Biochemist: What is the target, and where does the binder sit? I have its sequence here: MTTSIQSIQVILAKMQAALDDPAVADRPELTHLLQQQRGRLNSGDYGTELRHLQGLLSRYALTHAFDVPSSVQRLNVELIRQLRGFDVLLATQR

Structural biologist: It's a bacteriocin immunity protein from Lactobacillaceae, a family that protects bacteria from bacteriocins, their own antimicrobial peptides. The site combines helix residues, from Arg51 to Thr63 and Gln73 to Leu83, with a loop around Phe66. It is largely greasy, with polar spots such as Gln54 and Asn76, and a positive charge at Arg59.

Biochemist: The binder is a nanobody, numbered sequentially along the chain rather than by an antibody scheme. The starting sequence, our first baseline, is: QVQLQESGGGLVQPGGSLRLSCAASGTDLSLYAVGWYRQAPGKERELVASIFDDGITKYAESVEGRFTISRDNVKNTLYLQMNSLKPEDTAMYYCRDGIYLSWGQGTQVTVSS

Folding the sequences together gives this model.
């Protein structure tokens, strides 16, 4: 278990790593998405905003032919881990 | 690990119907945008239908009104109901989630008289 503070800090760190990634900088829609959602995570209900971020990133990936930088994919994996509502997420990547 | 298994393809006459299935394991499809892509011979893959995490669906113009995407969260399965099939719908069909980005083997749909 991590506290809510630790969990937020992991997500924020991975979001910042993505924003620092030149591959993300080449994709303005993705950059704007991450910038906006970073603010929401700090000010809103954490669970709700985290699920919203996951939804936006998955829509981006699906509609952009899976052209997703690795830094964003690492963020996605952490989002899935924190939002875990189905045990199959525990079976991924061991 | 995440696994997506497509099924339900086959040979059908113009005007016929097929229902494609995509069974998922290793992930919960209700958490993501998921969808169906297809690739016809000599063409690029195209997104045909999608269902978002909030339940909103979207379709390529060429299939709107004929195809219906749906998701069974209990069975963790994505469906594509294809009605009024045309020869130009002939393609390999793939299900995809917007997070793990792996391709399955696909399921072949052939519409021919």
């Amino acid at each position: 278990m991590t506290t809510s503070i630790q969990s937020i800090q992991v997500i924020l760190a991975k979001m910042q790593a993505a924003l620092d990634d030149p591959a993300v900088a080449d994709r303005p829609e993705l950059t704007h998405l991450l910038q906006q959602q970073r603010g929401r995570l700090n000010s809103g209900d954490y669970g709700t905003e985290l699920r919203h971020l996951q939804g936006l990133l998955s829509r981006y990936a699906l509609t952009h032919a899976f052209d997703v930088p690795s830094s964003v994919q690492r963020l996605n994996v952490e989002l899935i881990r924190q939002l875990r509502g189905f045990d199959v997420l525990l079976a991924t990547q061991r | 690990q995440v696994q997506l298994q497509e099924s339900g393809g086959g040979l059908v006459q113009p005007g016929g119907s097929l229902r494609l299935s995509c069974a998922a394991s290793g992930t919960d499809l209700s958490l993501y945008a998921v969808g169906w892509y297809r690739q016809a011979p000599g063409k690029e893959r195209e997104l045909v239908a999608s269902i978002f995490d909030d339940g909103i669906t979207k379709y390529a113009e060429s299939v709107e009104g004929r195809f219906t995407i749906s998701r069974d969260n209990v069975k963790n399965t994505l469906y594509l109901q294809m009605n009024s099939l045309k020869p130009e719908d002939t393609a390999m069909y793939y299900c995809r989630d917007g997070i793990y980005l792996s391709w399955g083997q696909g399921t072949q749909v052939t519409v021919s008289s």

Structural biologist: Remember that the structures are computed, and each effect comes from comparing a prediction model's interface scores, not from an experiment.

Biochemist: Let's begin in CDR3 with Gly98Thr. Gly98 only grazes the target's Leu57, Ser58, Ala61 and Leu62. Would swapping the baseline for this variant improve our predicted hit?

Structural biologist: No, a predicted setback, so the baseline stays. The model can't place Thr98 reliably. Glycine has no side chain, so even a modest one may be too bulky here.

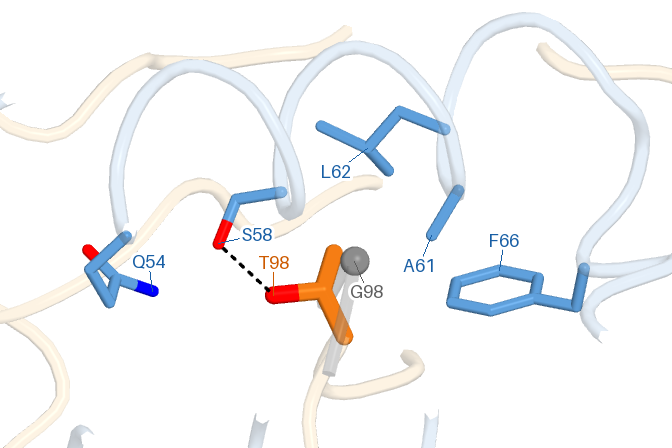
Close-up of Gly98Thr, with the old side chain in gray, the new one in orange and target residues including Ser58, Ala61 and Leu62 in blue. In every panel, a dashed line is a polar contact in that particular model; the text counts only contacts that most of the models share.

Biochemist: Next is Leu101Val, also in CDR3. Leu101 packs against the target's Phe66. I'm curious whether the mutation leaves the target bound more firmly than the baseline does.

Structural biologist: No, just as firmly, by prediction, and the baseline is kept. Val101 rests on the target's Gln73 instead, while the binder's Tyr37 picks up packing on Ala65. One greasy contact may simply make up for another.

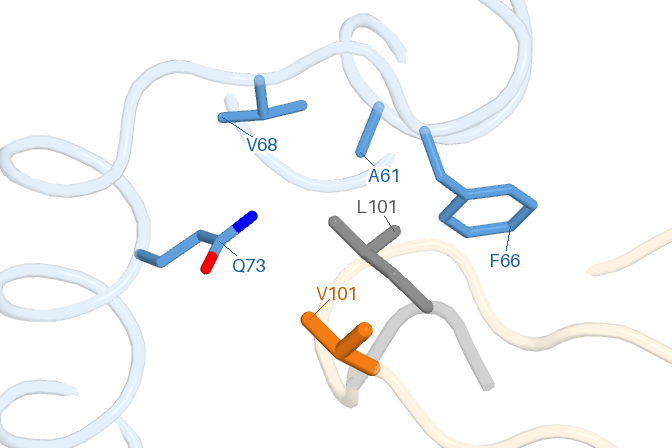
Close-up of Leu101Val beside the target's Ala61, Phe66, Val68 and Gln73.

Biochemist: Now CDR2, with Ser50Trp. Ser50 has only a glancing contact with the target's Leu62. Should I expect the mutation to leave predicted binding intact, or change it?

Structural biologist: Change it, much for the worse in the model, so we don't carry it forward. Trp50 has no dependable position. Replacing a small side chain with a very large one probably crowds this spot.

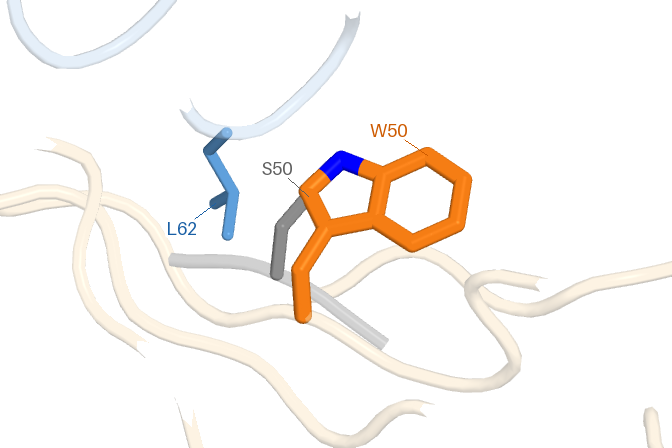
Close-up of Ser50Trp beside the target's Leu62.

Biochemist: Asp53Tyr is also in CDR2, where Asp53 forms a salt bridge with the target's Arg59. True or false: this variant would outperform the baseline in predicted binding.

Structural biologist: False, it is predicted to underperform, and the baseline stands. Tyr53 isn't placed with confidence. Tyrosine carries no negative charge to pair with Arg59, which is a likely reason for the loss.

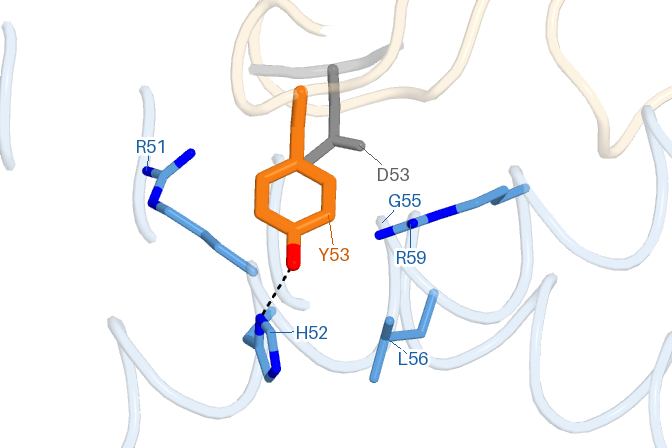
Close-up of Asp53Tyr beside target residues including Arg51, Gly55 and Arg59.

Biochemist: What about its neighbor, Phe52Asp? Phe52 packs against the same Arg59. Would the swap improve our predicted hit?

Structural biologist: No, a predicted setback, and the baseline is unchanged. Asp52 has no trustworthy pose. An extra negative charge near Arg59 might sound helpful, but it apparently doesn't repay the loss of a broad aromatic surface.

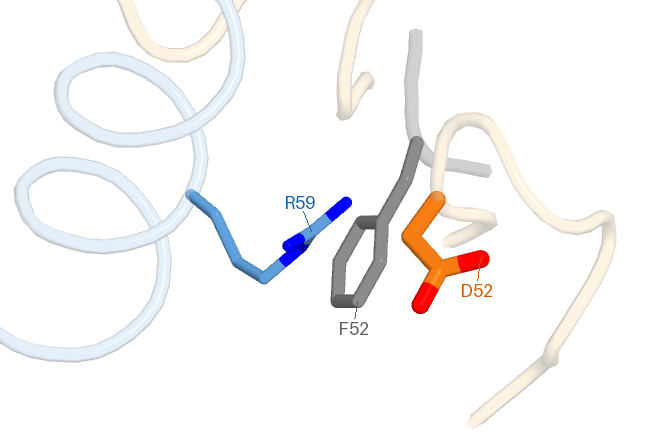
Close-up of Phe52Asp beside the target's Arg59.

Biochemist: Back to CDR3 for Leu101Tyr. As before, Leu101 packs on Phe66. Does the mutation leave the target bound more firmly, as far as the model can tell?

Structural biologist: Yes, much more firmly by prediction, so Leu101Tyr joins the baseline. Tyr101 packs on the target's Ala61, Phe66 and Gln73. Elsewhere, the backbone of Ile99 gains a hydrogen bond to Asn76, while Tyr32 loses its packing on Gln54. The larger aromatic ring probably helps by covering more of the surface.

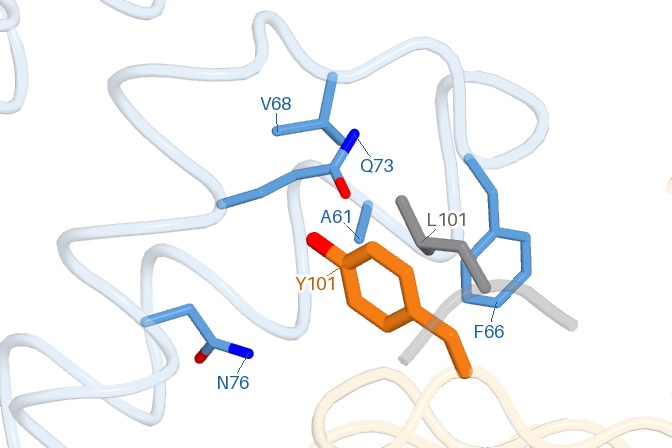
Close-up of Leu101Tyr beside the target's Ala61, Phe66, Val68, Gln73 and Asn76.

Biochemist: With Tyr101 in place, consider Gly35Tyr in CDR1. Gly35 makes only slight contact with the target's Leu62. Is predicted binding left intact, or changed?

Structural biologist: Changed, and much for the worse, so the baseline holds. The model gives no reliable pose for Tyr35. A large ring in place of a bare hydrogen is probably too much for this position.

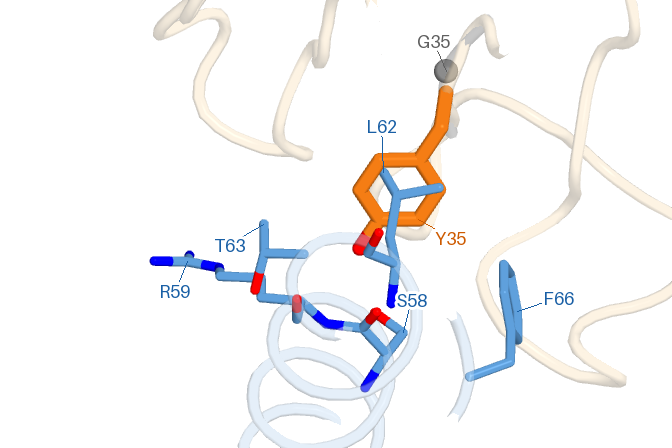
Close-up of Gly35Tyr, laid onto the earlier design's pose, beside target residues including Ser58, Arg59, Leu62 and Phe66.

Biochemist: Now Gly98Leu. In the current baseline, Gly98 lightly touches the target's Leu57, Ser58, Ala61 and Phe66. A greasy side chain among greasy neighbors sounds sensible. True or false: it would outperform the baseline in the model.

Structural biologist: False, it is predicted to underperform badly, and it is dropped. Leu98 can't be positioned with confidence. Matching the greasy surroundings doesn't rescue it, which again suggests that size is the problem.

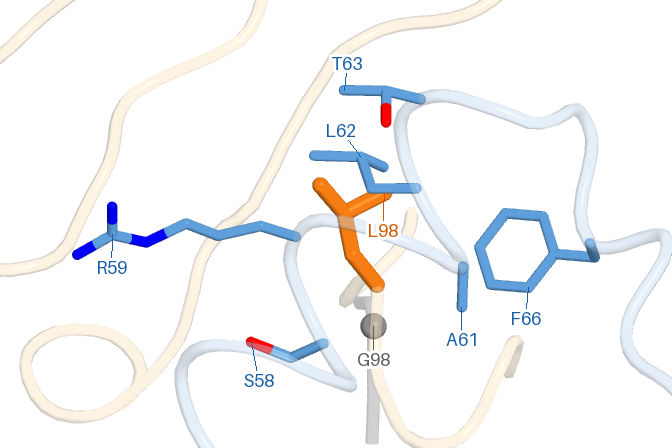
Close-up of Gly98Leu, laid onto the earlier design's pose, beside target residues including Ser58, Ala61, Leu62 and Phe66.

Biochemist: Perhaps Gly35 would accept something smaller than tyrosine. Take Gly35Asp, where glycine again only brushes Leu62. Would that improve our predicted hit?

Structural biologist: No, a large predicted setback, and the baseline remains. Asp35 has no settled pose either. A charge near greasy Leu62 is a poor match, and any added side chain may be unwelcome here.

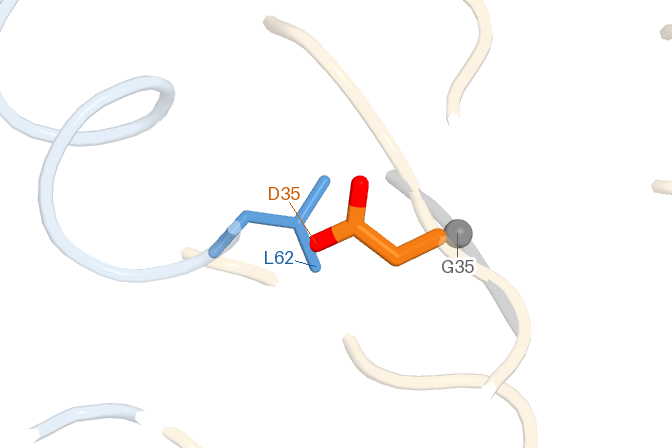
Close-up of Gly35Asp, laid onto the earlier design's pose, beside the target's Leu62.

Biochemist: Asp54Glu, in CDR2, looks gentler. Asp54 forms a salt bridge with Arg59, and glutamate keeps the charge. Is the target predicted to be held more firmly?

Structural biologist: No, less firmly in the model, so aspartate stays. Glu54 still makes the salt bridge with Arg59, so the contacts don't explain the drop. The one clear difference is glutamate's longer side chain.

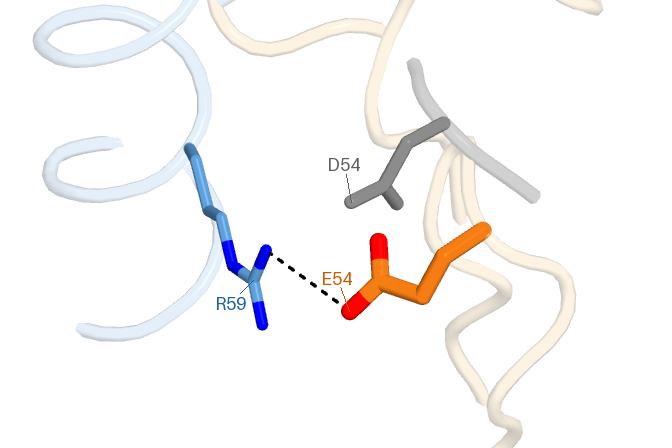
Close-up of Asp54Glu beside the target's Arg59.

Biochemist: Gly98Met brings a long, flexible side chain to the glycine that skims Leu57, Ser58, Ala61 and Phe66. Should I expect predicted binding to stay intact, or change?

Structural biologist: Change, again much for the worse, and the baseline is kept. Met98 has no confident placement. Flexibility doesn't appear to solve the shortage of room.

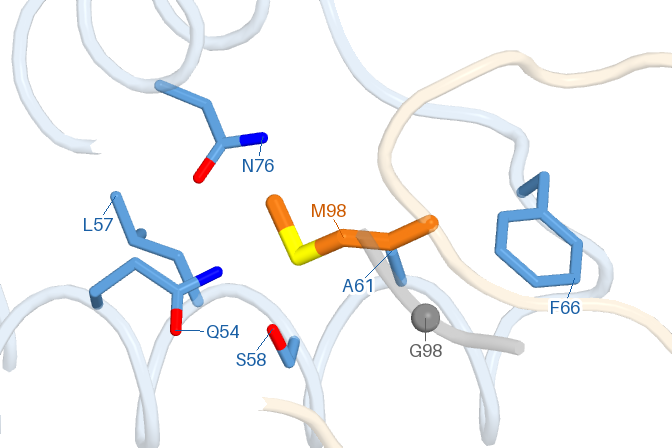
Close-up of Gly98Met beside target residues including Gln54, Ser58, Ala61 and Phe66.

Biochemist: And Gly98Arg, which adds a positive charge at that same lightly touching glycine? True or false: it would outperform the baseline by prediction.

Structural biologist: False, it is predicted to underperform by a wide margin, so Gly98 stays. Arg98 isn't placed reliably. It is both bulky and charged, and this mutation alone can't separate those effects.

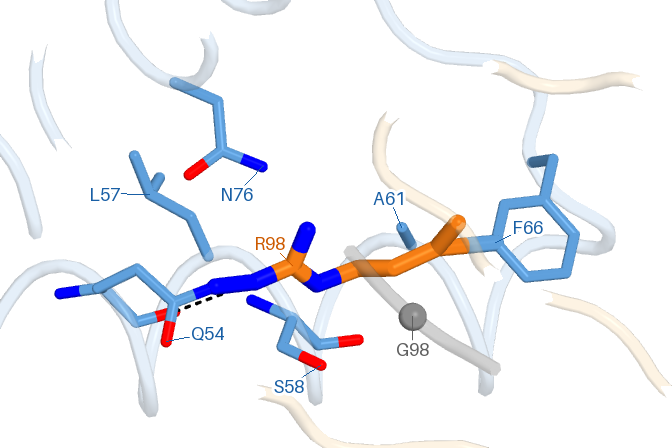
Close-up of Gly98Arg beside target residues including Gln54, Leu57, Phe66 and Asn76.

Biochemist: Asp53Ala trims away the side chain that forms a salt bridge with Arg59, without adding bulk. Would that swap improve our predicted hit?

Structural biologist: No, a large predicted setback, and Asp53 is retained. Ala53 has no lasting contact with the target. Since this side chain is smaller, crowding is an unlikely cause; the lost charge pairing is the simpler explanation.

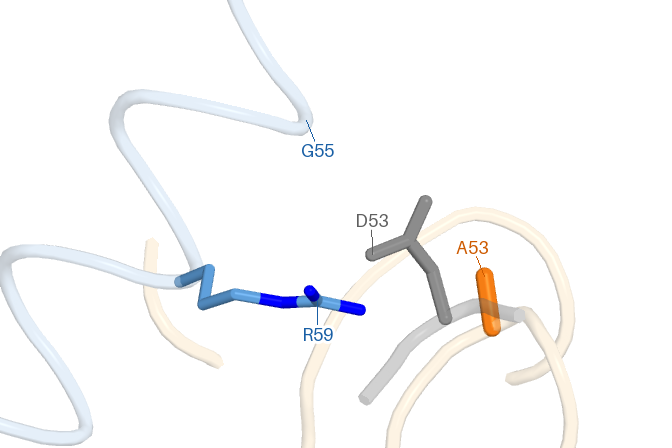
Close-up of Asp53Ala beside the target's Gly55 and Arg59.

Biochemist: Ser50Tyr puts another aromatic where serine just reaches Leu62. Does the model expect firmer binding than the baseline gives?

Structural biologist: No, far less firm, and the baseline is unchanged. Tyr50 has no dependable pose. Its hydroxyl group doesn't make it acceptable, so bulk remains the likely trouble.

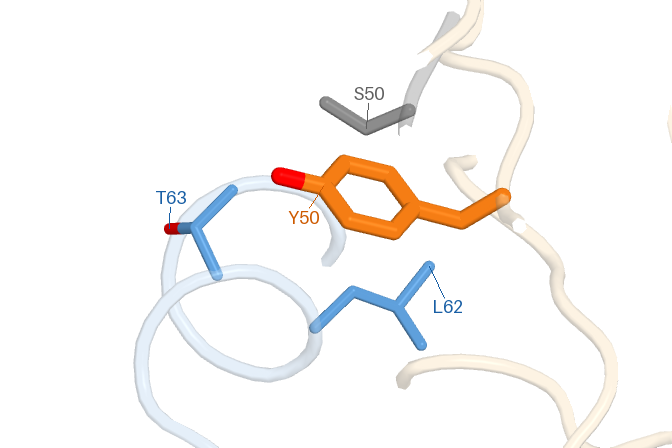
Close-up of Ser50Tyr beside the target's Leu62 and Thr63.

Biochemist: Ile99His is in CDR3. Ile99 packs on the target's Gln54, Ser58 and Ile80, and its backbone hydrogen-bonds to Asn76. Is predicted binding left intact, or changed?

Structural biologist: Changed for the better in the model, so Ile99His joins Leu101Tyr in the baseline. His99 hydrogen-bonds to Gln54 and packs on Gln54, Leu79 and Ile80, keeping the backbone bond to Asn76. Tyr32 also packs on Gln54 again. Histidine's mix of polarity and ring surface plausibly suits this mixed patch.

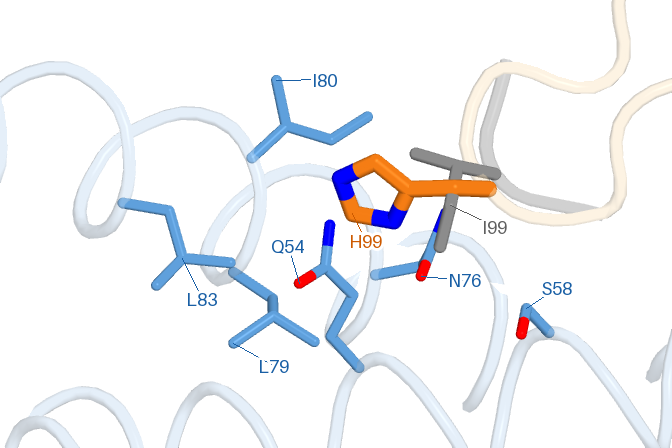
Close-up of Ile99His beside target residues including Gln54, Ser58, Asn76, Leu79 and Ile80.

Biochemist: Then Tyr101Ile, which replaces the tyrosine we carried forward. Tyr101 now packs on Ala61 and Phe66. True or false: this variant would outperform the baseline in predicted binding.

Structural biologist: False, it is predicted to underperform badly, and Tyr101 stays. Ile101 holds no steady contact with the target, and His99 loses its hydrogen bond to Gln54. Isoleucine is greasy but lacks the broad aromatic ring, which probably matters here.

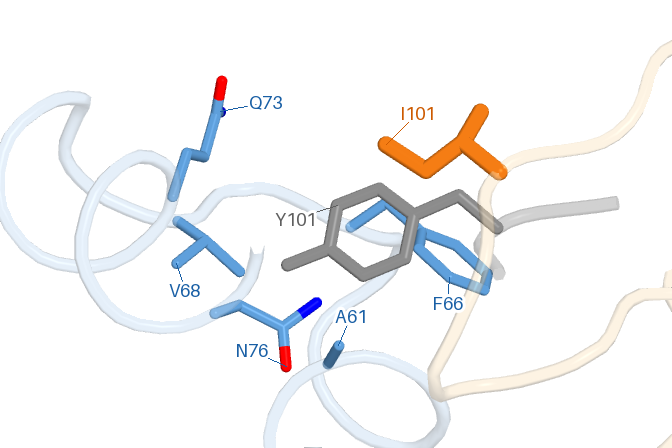
Close-up of Tyr101Ile beside the target's Ala61, Phe66, Val68, Gln73 and Asn76.

Biochemist: So which design comes out best overall?

Structural biologist: The starting nanobody with Leu101Tyr and Ile99His, predicted to be far better than where we began. Its sequence is: QVQLQESGGGLVQPGGSLRLSCAASGTDLSLYAVGWYRQAPGKERELVASIFDDGITKYAESVEGRFTISRDNVKNTLYLQMNSLKPEDTAMYYCRDGHYYSWGQGTQVTVSS

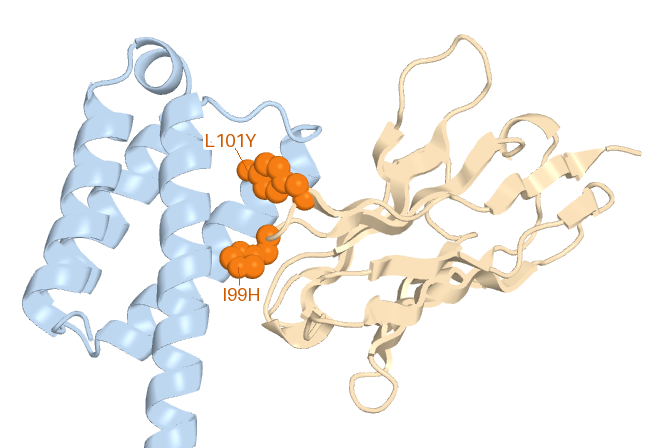
The whole complex, with the target in pale blue, the binder in pale orange and the side chains that differ from the start as orange spheres.

Biochemist: What, then, does this target want from a binder?

Structural biologist: The predictions favor three things. First, an aromatic at 101 to cover Ala61 and Phe66: tyrosine outdoes leucine, valine only matches leucine, and isoleucine falls far behind tyrosine. Second, a side chain at 99 that can both pack and hydrogen-bond near Gln54, as histidine does. Third, an acidic patch facing Arg59: keep aspartate at 53, where both tyrosine and alanine lose out, and at 54, where even glutamate is worse. Phe52 should stay beside them, at least in preference to aspartate.

Biochemist: And what should we avoid?

Structural biologist: Side chains at Gly35 and Gly98, since every one tried there is predicted to hurt, and large aromatics at Ser50. Crowding is my inference for those positions, because the model never settles the new side chains. Whether any of these designs really binds is still unknown.